Reading side-chain replacements in a nanobody designed against an acyl carrier protein

Target, an acyl carrier protein from Actinomycetes: MTQMNDNAPATRTLREEELTARVKDTVIAVLELDISREQLTEDTSLYSSFLGMDSMTLLHLLVTLEQEFGIEIDDEDVMNAEMKKVGSLIDLVGRLVVRDGAR

Starting nanobody, numbered sequentially along the chain, as is the target: QVQLVESGGGLVQAGGSLRLSCAVSGRISRNLLVGWFRQAPGKEREFVAGIAWRLGFTYVADSAKGRFTISRDNAKNSVYLQMDSLKPEDTALYYCAAADASSIFNIEDPSKWDYWGQGTQVTVSS

Predicted complex (target, then binder):
Amino acid sequence: MTQMNDNAPATRTLREEELTARVKDTVIAVLELDISREQLTEDTSLYSSFLGMDSMTLLHLLVTLEQEFGIEIDDEDVMNAEMKKVGSLIDLVGRLVVRDGAR
Amino acid sequence: QVQLVESGGGLVQAGGSLRLSCAVSGRISRNLLVGWFRQAPGKEREFVAGIAWRLGFTYVADSAKGRFTISRDNAKNSVYLQMDSLKPEDTALYYCAAADASSIFNIEDPSKWDYWGQGTQVTVSS
């Protein structure tokens, strides 16, 4: 019910929504999930049995995200991000896009 | 163009240990996946273990879980397979192999691996 009518400039908000959508679409595609982007909420645990995540699938997801966004994800980035949920992954990609000057 | 050279094979009694090494040279991409396969006479190549060069993720086949450990040393451009509690059925020619992690969906399928070493023999006597 809370209305948020004093948000950041539209350009920043649109960029955040676009990045979120791109990350979610990548997760859905790599994991071959039969769900919509809206059904993959940011609170979804990356390690839930629903996602079917194993170490090879996670590796493939991270490599695909690097290609999608033009970023570099090293093992320290993964460890420091506390990769618990979809929202954590979105936050990681957003930070690395800024750090690496990517889009 | 990745080149792979295995070493560390030999003859060992059951229950013993060996450490295989794979020296990796050439163009090492960010997406390099390095793994070990083995082939006993008359059998197909069997996946043993793999490791992502950059991210360090590992995968170990069910037959080797708890007994074999894969690791890497980036400073020496090497991947290691520590084999403990060896059994006669572990006798095989062991190959180091490499692939691009971004394109591999079935790590256990040898046809998906692009580069192969010459192999090192492991023989486990009872």
């Amino acid at each position: 019910m809370t209305q948020m009518n004093d948000n950041a400039p539209a350009t920043r908000t649109l960029r955040e929504e676009e990045l979120t959508a791109r990350v979610k679409d990548t997760v859905i595609a790599v994991l071959e999930l039969d769900i919509s982007r809206e059904q993959l909420t940011e609170d979804t645990s990356l390690y839930s049995s629903f996602l079917g995540m194993d170490s090879m699938t996670l590796l493939h997801l991270l490599v695909t995200l690097e290609q999608e966004f033009g970023i570099e994800i090293d093992d320290e980035d993964v460890m420091n991000a506390e990769m618990k949920k979809v929202g954590s992954l979105i936050d990681l990609v957003g930070r690395l896009v800024v750090r690496d000057g990517a889009r | 163009q990745v080149q792979l050279v295995e070493s560390g094979g030999g003859l060992v009694q059951a229950g013993g240990s060996l450490r295989l090494s794979c020296a990796v040279s050439g163009r090492i991409s960010r997406n390099l996946l390095v793994g070990w396969f083995r082939q006993a006479p008359g059998k197909e190549r069997e996946f043993v273990a793999g490791i992502a060069w950059r991210l360090g993720f590992t995968y170990v086949a069910d037959s080797a879980k708890g007994r074999f450990t894969i690791s890497r040393d980036n400073a020496k451009n090497s991947v290691y397979l520590q084999m403990d509690s060896l059994k006669p059925e572990d006798t095989a020619l062991y190959y180091c192999a490499a692939a691009d992690a971004s394109s591999i969906f079935n790590i256990e399928d040898p046809s998906k691996w692009d580069y192969w070493g010459q192999g090192t023999q492991v023989t486990v006597s009872s």

Every structure and binding outcome here comes from computation, not measurement.

1. Q: If the parent sequence (the best design so far) acquires Ser102Asp, which way does predicted binding move? A: Probably nowhere, so the parent stays. Serine and aspartate at this CDR3 position both only graze the target's Val63 and Gln67, and the charge finds no partner. Elsewhere, the binder's Arg30 loses its salt bridge to target Asp74, and its Ile107 leaves target Met56, without evident cost.

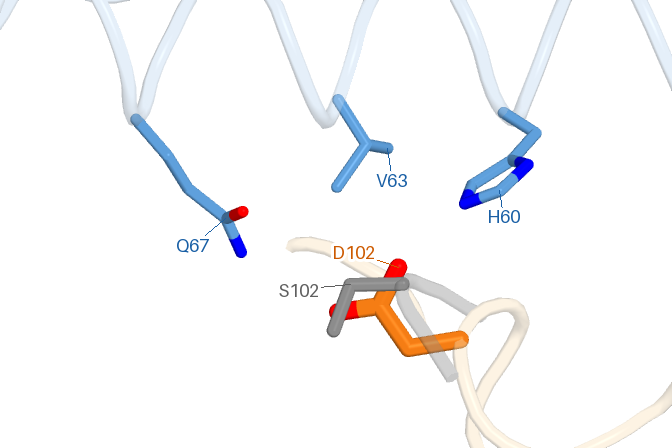
Ser102Asp near target His60, Val63 and Gln67, with the old side chain gray, the new one orange and target residues blue. Each close-up shows one of several predicted models, with close polar atoms joined by dashes; a bond that most other predictions lack is treated as absent in the text.

2. Q: Does Phe57Trp reduce the binder's hold on the target? A: Yes, the predicted hold is reduced, and the parent stays. Phe57, in CDR2, rests against the target's helical Leu58, Leu59 and Leu62. The tryptophan mutant cannot be placed reliably on the target, so its contacts are unknown; the larger ring may not fit this hydrophobic patch.

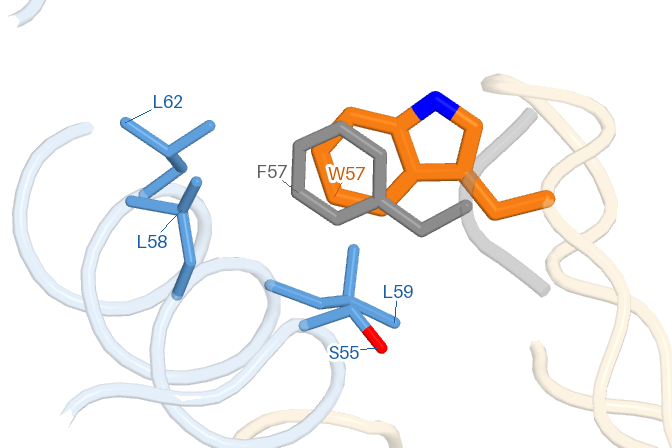
Phe57Trp with target Ser55, Leu58, Leu59 and Leu62.

3. Q: Is the Arg30Tyr mutant a poorer binder than the parent sequence? A: Yes, it is predicted to be far poorer, and is dropped. Arg30, in CDR1, forms salt bridges with the target's Glu66, Glu72 and Asp74. The mutant has no dependable modelled position, plausibly because neutral tyrosine cannot balance that cluster of negative charge.

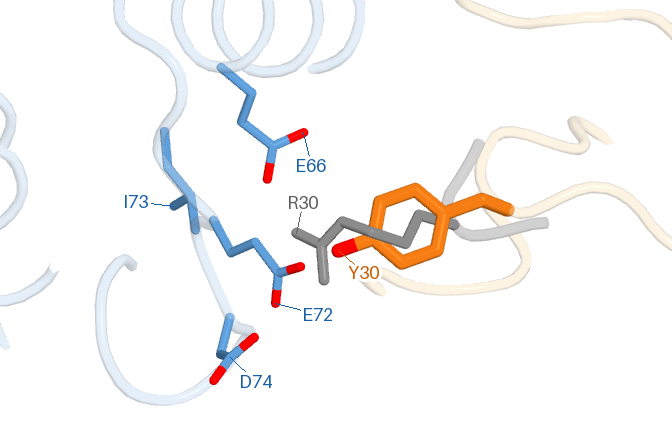
Arg30Tyr with target Glu66, Glu72, Ile73 and Asp74.

4. Q: What happens to binding in the Leu33Glu mutant? A: It is expected to fall sharply, so leucine stays. This CDR1 residue only brushes the target's Met56 and Leu59, and the mutant yields no trustworthy complex. Such light contact hardly explains the drop, though a charge may be costly beside a hydrophobic surface or may disturb the binder's own loops.

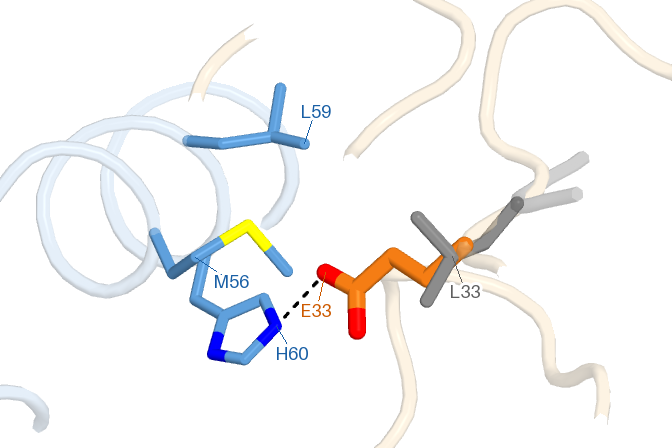
Leu33Glu with target Met56, Leu59 and His60.

5. Q: What is the verdict on Arg54Thr? A: Beneficial, by prediction, and this mutant becomes the parent sequence. Arg54, in CDR2, makes a salt bridge with target Glu66 and a hydrogen bond to the backbone of target Ile73; threonine merely skims Ile73, Asp74 and Asp75. However, the binder's Arg30 now bonds to that Ile73 backbone, its Leu55 leans on Ile73, and its Tyr59 bonds to the backbone of target Ser55. Removing a long side chain may let its neighbours settle, outweighing the lost salt bridge.

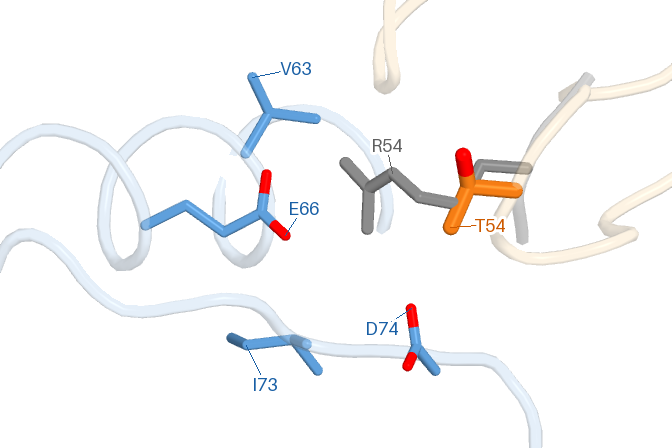
Arg54Thr with target Val63, Glu66, Ile73 and Asp74.

6. Q: Is the Gly56Pro version a better binder than the parent sequence? A: No, it is predicted to be poorer, and is set aside. Gly56, in CDR2, has no lasting contact with the target, whereas proline presses against the target's Asp75 and Val78. The added contact does not pay, perhaps because proline forbids a backbone shape that glycine allows.

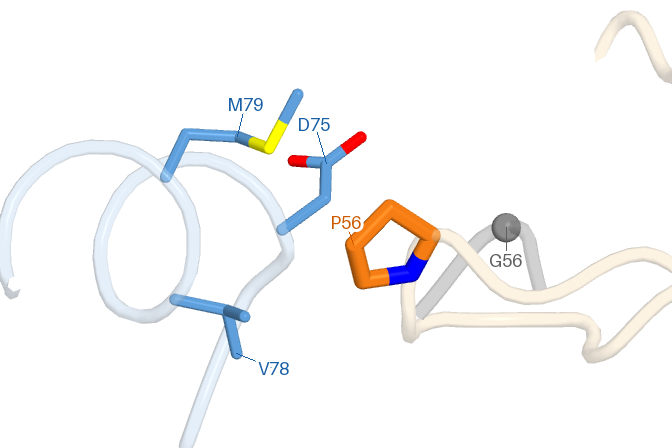
Gly56Pro with target Asp75, Val78 and Met79.

7. Q: If the parent sequence acquires Ser102Leu, which way does predicted binding move? A: Upward, and the replacement is carried forward. In the current parent, Ser102 offers a backbone hydrogen bond to target His60. Leucine instead lies against the target's Val63 and Gln67. Since aspartate made no difference here, the gain probably comes from covering this stretch of helix with a larger nonpolar side chain.

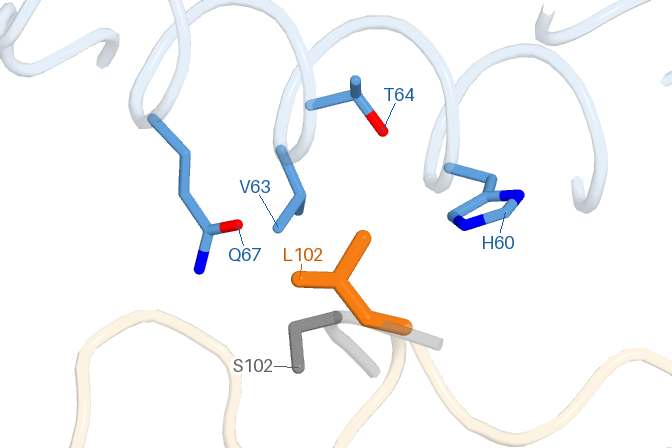
Ser102Leu with target His60, Val63, Thr64 and Gln67.

8. Q: With Leu102 now in place, does Gly56Pro reduce the binder's hold? A: Yes, the modelled hold is reduced, and glycine stays. Proline again meets the target's Asp75 and Val78, where glycine makes no steady contact. The same result in a different parent suggests a local problem in CDR2.

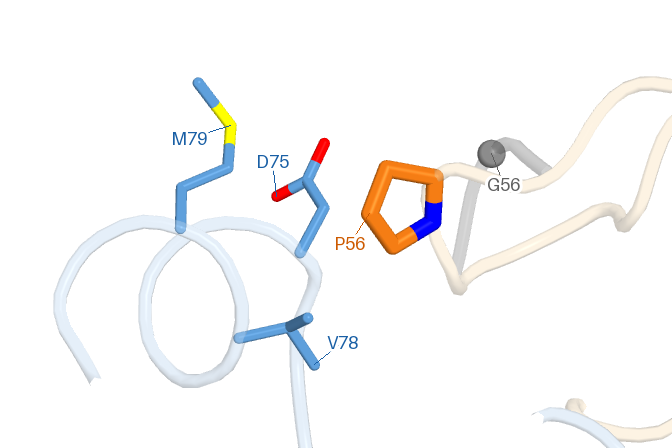
Gly56Pro in the Leu102 parent, with target Asp75, Val78 and Met79.

9. Q: Is the Phe57Val mutant a poorer binder than the parent sequence? A: Yes, far poorer in the prediction, so it is dropped. Phenylalanine covers the target's Leu58 and Leu59, while valine contacts target Ser55 instead. Valine is hydrophobic too, but apparently too short to reach the leucines.

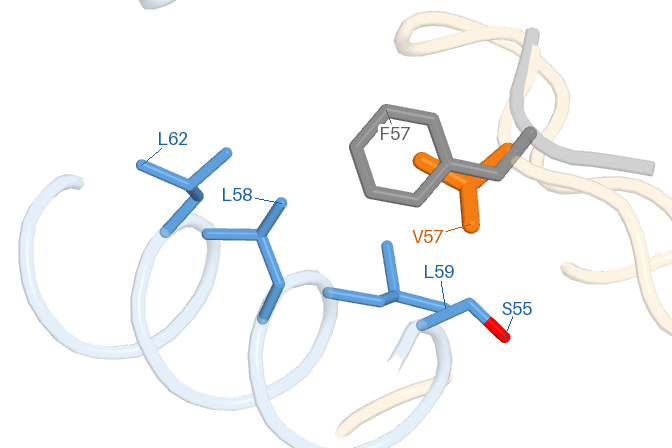
Phe57Val with target Ser55, Leu58, Leu59 and Leu62.

10. Q: What happens to binding in the Phe57Ser mutant? A: Predicted binding drops steeply, and the parent stays. Small, polar serine replaces the ring that covers target Leu58 and Leu59, and no reliable arrangement of the complex emerges. Together with tryptophan and valine, this suggests that the site wants a nonpolar group of about phenylalanine's size and shape.

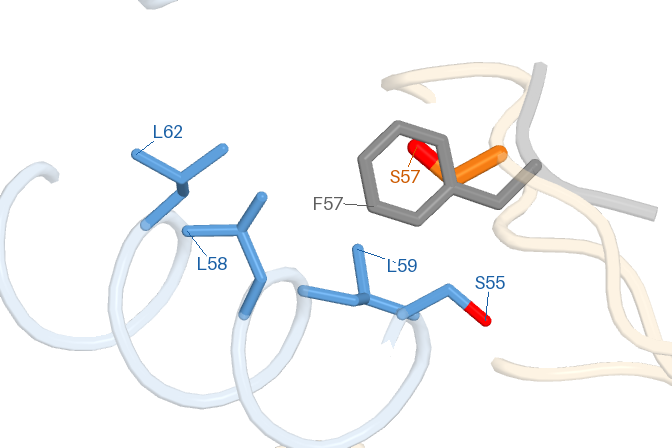
Phe57Ser with target Ser55, Leu58, Leu59 and Leu62.

11. Q: What is the verdict on Arg30Ala? A: Highly detrimental, by prediction, so arginine stays. Alanine can supply neither the salt bridges to target Glu66, Glu72 and Asp74 nor the hydrogen bond to the Ile73 backbone, and the mutant's placement is uncertain. A small side chain fares badly just as bulky tyrosine does, which points to the missing charge.

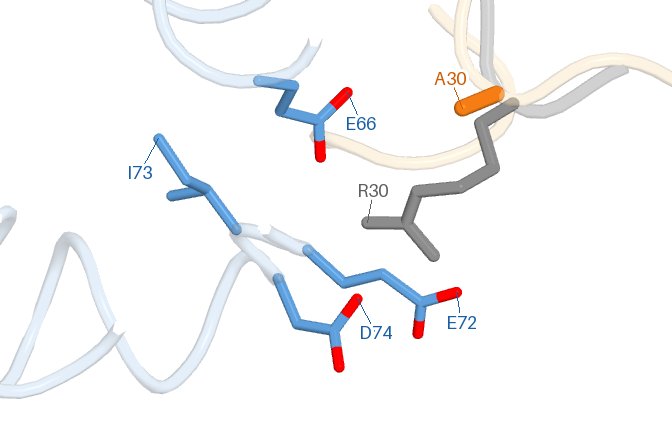
Arg30Ala laid onto the parent's pose, with target Glu66, Glu72, Ile73 and Asp74.

12. Q: Is the Ile107Val version a better binder than the parent sequence? A: No, they are predicted to be on par, and the parent stays. Either side chain at this CDR3 position touches target Met56, so isoleucine's extra carbon seems dispensable. The binder's Ala101 and Ile104 gain backbone hydrogen bonds to target His60, with no net benefit.

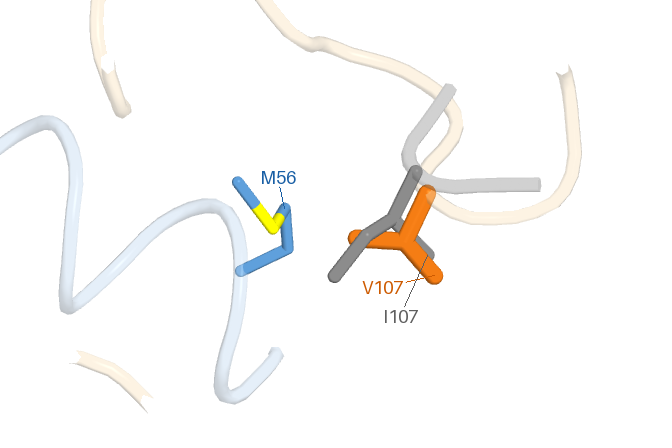
Ile107Val with target Met56.

13. Q: If the parent sequence acquires Leu55Met, which way does predicted binding move? A: Upward, making this the new parent. Leu55, in CDR2, sits against the target's Leu59, Leu62, Ile73 and Asp74. Methionine gives up Asp74, keeps the others and reaches Val63, Glu66 and Val78, probably because its flexible, unbranched chain fits better between the target's helices and loop. The binder's Thr54 also gains contact with target Asp74 and a backbone-to-backbone hydrogen bond with Asp75, while its Phe57 reaches target Val78.

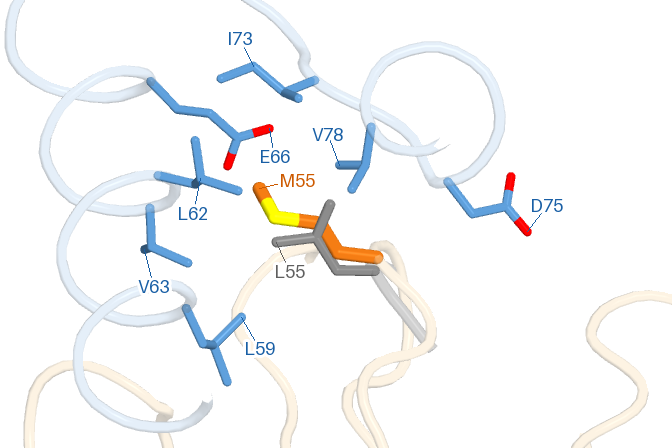
Leu55Met with target Leu59, Leu62, Val63, Glu66, Ile73, Asp75 and Val78.

14. Q: Does Asn31Tyr reduce the binder's hold on the target? A: Yes, the predicted hold is greatly reduced, and asparagine stays. Asn31, in CDR1, touches target Val63. Tyrosine keeps that contact, adds target Glu66 and Gln67, and hydrogen-bonds to Gln67, but the binder's Ile104 loses target Met56. These contacts do not explain so large a drop; the ring may shift the binder unfavorably.

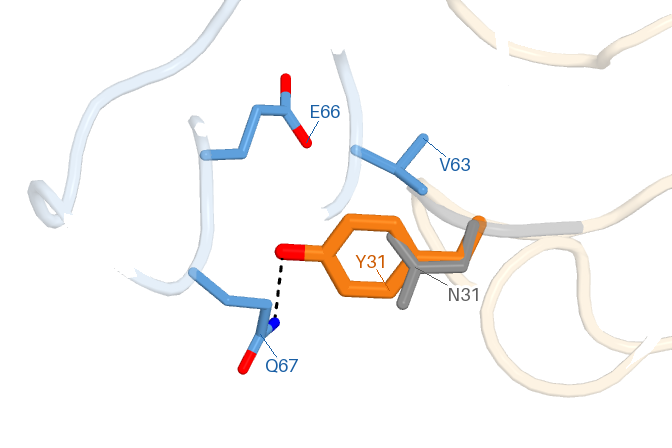
Asn31Tyr with target Val63, Glu66 and Gln67.

15. Q: Is the Ala52Val mutant a poorer binder than the parent sequence? A: Yes, it is computed to be much poorer, and is dropped. Both residues at this CDR2 position meet target Leu59, but with valine the binder's Met55 and Tyr59 lose their own contact with that leucine. The extra bulk probably acts as a wedge in a close-fitting spot.

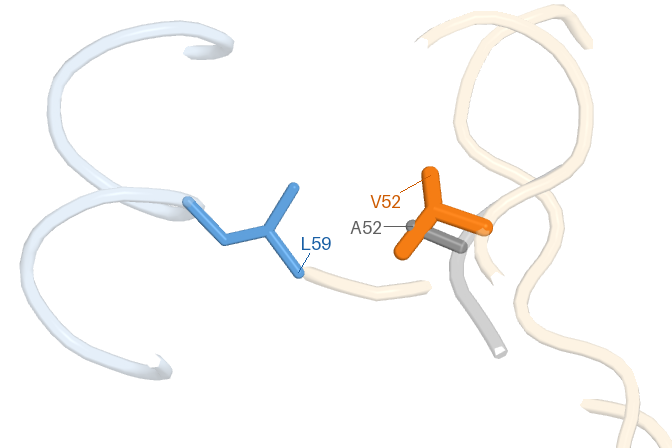
Ala52Val with target Leu59.

16. Q: What happens to binding in the Arg30Glu mutant? A: It is expected to plunge, so the parent stays. In this parent, Arg30 pairs with target Glu66 and Glu72 and bonds to the Ile73 backbone. The mutant cannot be positioned with confidence. Glutamate is probably repelled by those acids and, like tyrosine and alanine, lacks the positive charge that suits them.

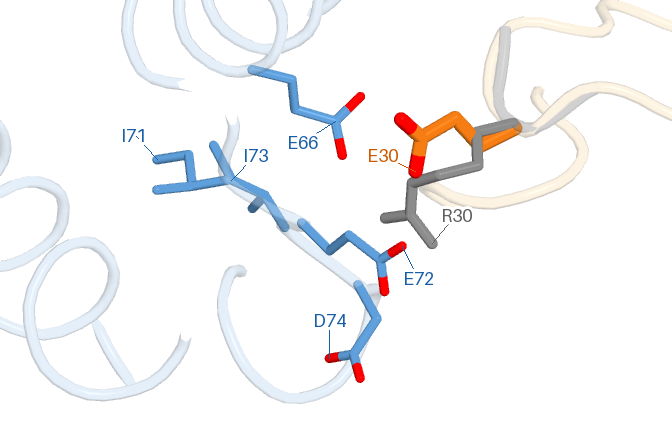
Arg30Glu laid onto the parent's pose, with target Glu66, Glu72, Ile73 and Asp74.

17. Q: What is the verdict on Ile104Trp? A: Neutral, by prediction, so isoleucine stays. Ile104, in CDR3, rests on target Met56. Tryptophan keeps that contact, extends to target Thr57 and His60, and hydrogen-bonds to Thr57. Meanwhile the binder's Phe105 gains contact with Met56 as its Ile107 loses it. There seems to be room for a large ring here, but no reward.

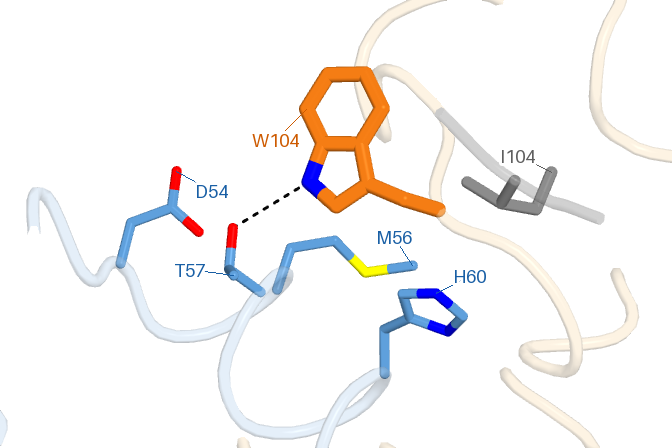
Ile104Trp with target Asp54, Met56, Thr57 and His60.

18. Q: Is the Lys112Gln version a better binder than the parent sequence? A: Yes, it is predicted to be better, and becomes the parent. Neither residue at this CDR3 position steadily touches the target. Elsewhere, the binder's Tyr59 loses target Leu59 and its Ile107 loses target Met56. The contacts do not explain the gain, which may arise indirectly through the loop's shape.

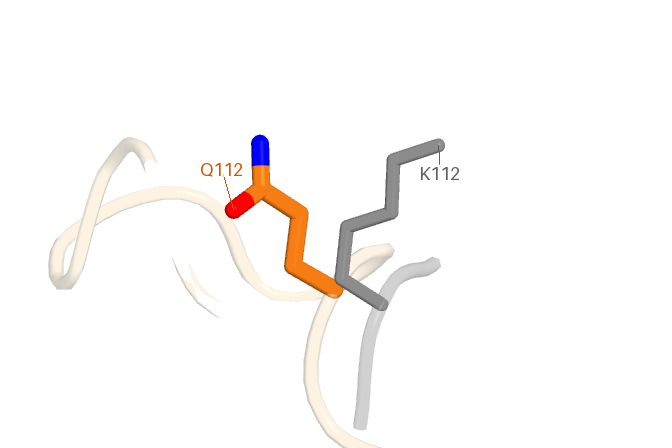
Lys112Gln, with no target residue close enough to be drawn.

19. Q: If the parent sequence acquires Tyr59Leu, which way does predicted binding move? A: Downward, so tyrosine stays. The binder's Tyr59, in CDR2, lies against the target's Ser55 and Met56 and hydrogen-bonds to the Ser55 backbone. Leucine touches both residues but has no hydroxyl, and the missing bond is the likely cost.

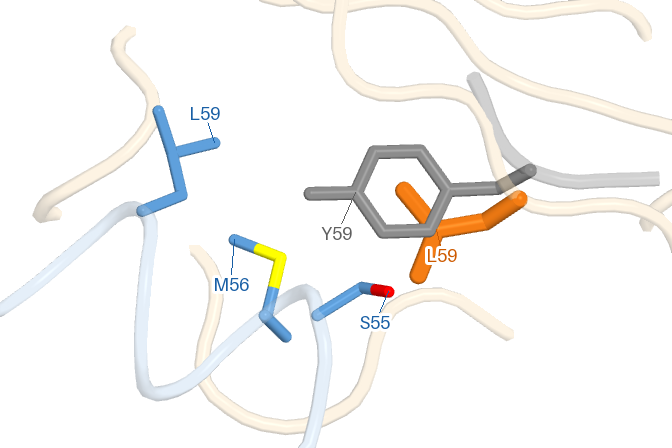
Tyr59Leu with target Ser55, Met56 and Leu59.

The best design overall carries Arg54Thr, Leu55Met, Ser102Leu and Lys112Gln. It is predicted to bind far better than the starting nanobody, and its interface is modelled with confidence.

Final sequence: QVQLVESGGGLVQAGGSLRLSCAVSGRISRNLLVGWFRQAPGKEREFVAGIAWTMGFTYVADSAKGRFTISRDNAKNSVYLQMDSLKPEDTALYYCAAADALSIFNIEDPSQWDYWGQGTQVTVSS

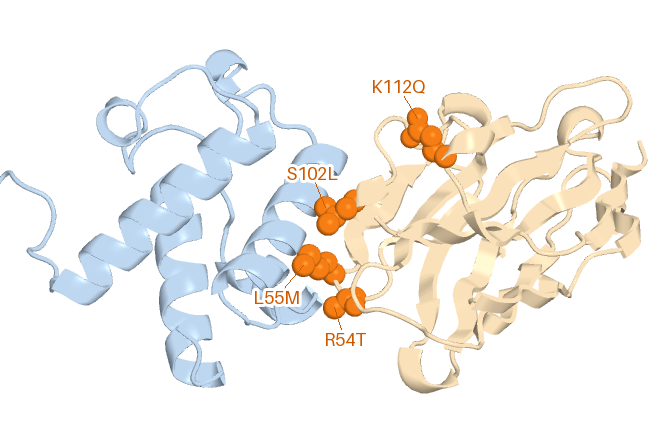
The whole final complex, with the target pale blue, the binder pale orange and the side chains that differ from the start as orange spheres.

For this target, the predictions favor a positive charge facing the acidic cluster and closely fitted nonpolar side chains over the helical surface. The binder's Arg30 supplies the charge, pairing with target Glu66, Glu72 and Asp74. Its framework Arg72 pairs with target Asp75, although no mutant tests that link.

Around target Leu58, Leu59, Leu62, Val63, Ile73 and Val78, the predictions favor small alanine at binder position 52, flexible methionine at 55 and phenylalanine at 57. They also favor threonine over arginine at 54, and tyrosine at 59 to bond with the target's Ser55 backbone. In CDR3, nonpolar Leu102 covers target His60 and Val63, with Ala101, Ile104 and Phe105 lining the same helix. Binder positions 104 and 107 tolerate the hydrophobic alternatives tried, and glutamine is preferred at 112 for reasons that remain unclear.

In the binder, the predictions argue against losing the positive charge at 30, adding bulk at 31 or 52, placing an acid at 33 or proline at 56, and making 57 larger or smaller. Added contacts alone do not ensure better predicted binding; how a side chain fits with its neighbours appears to matter more.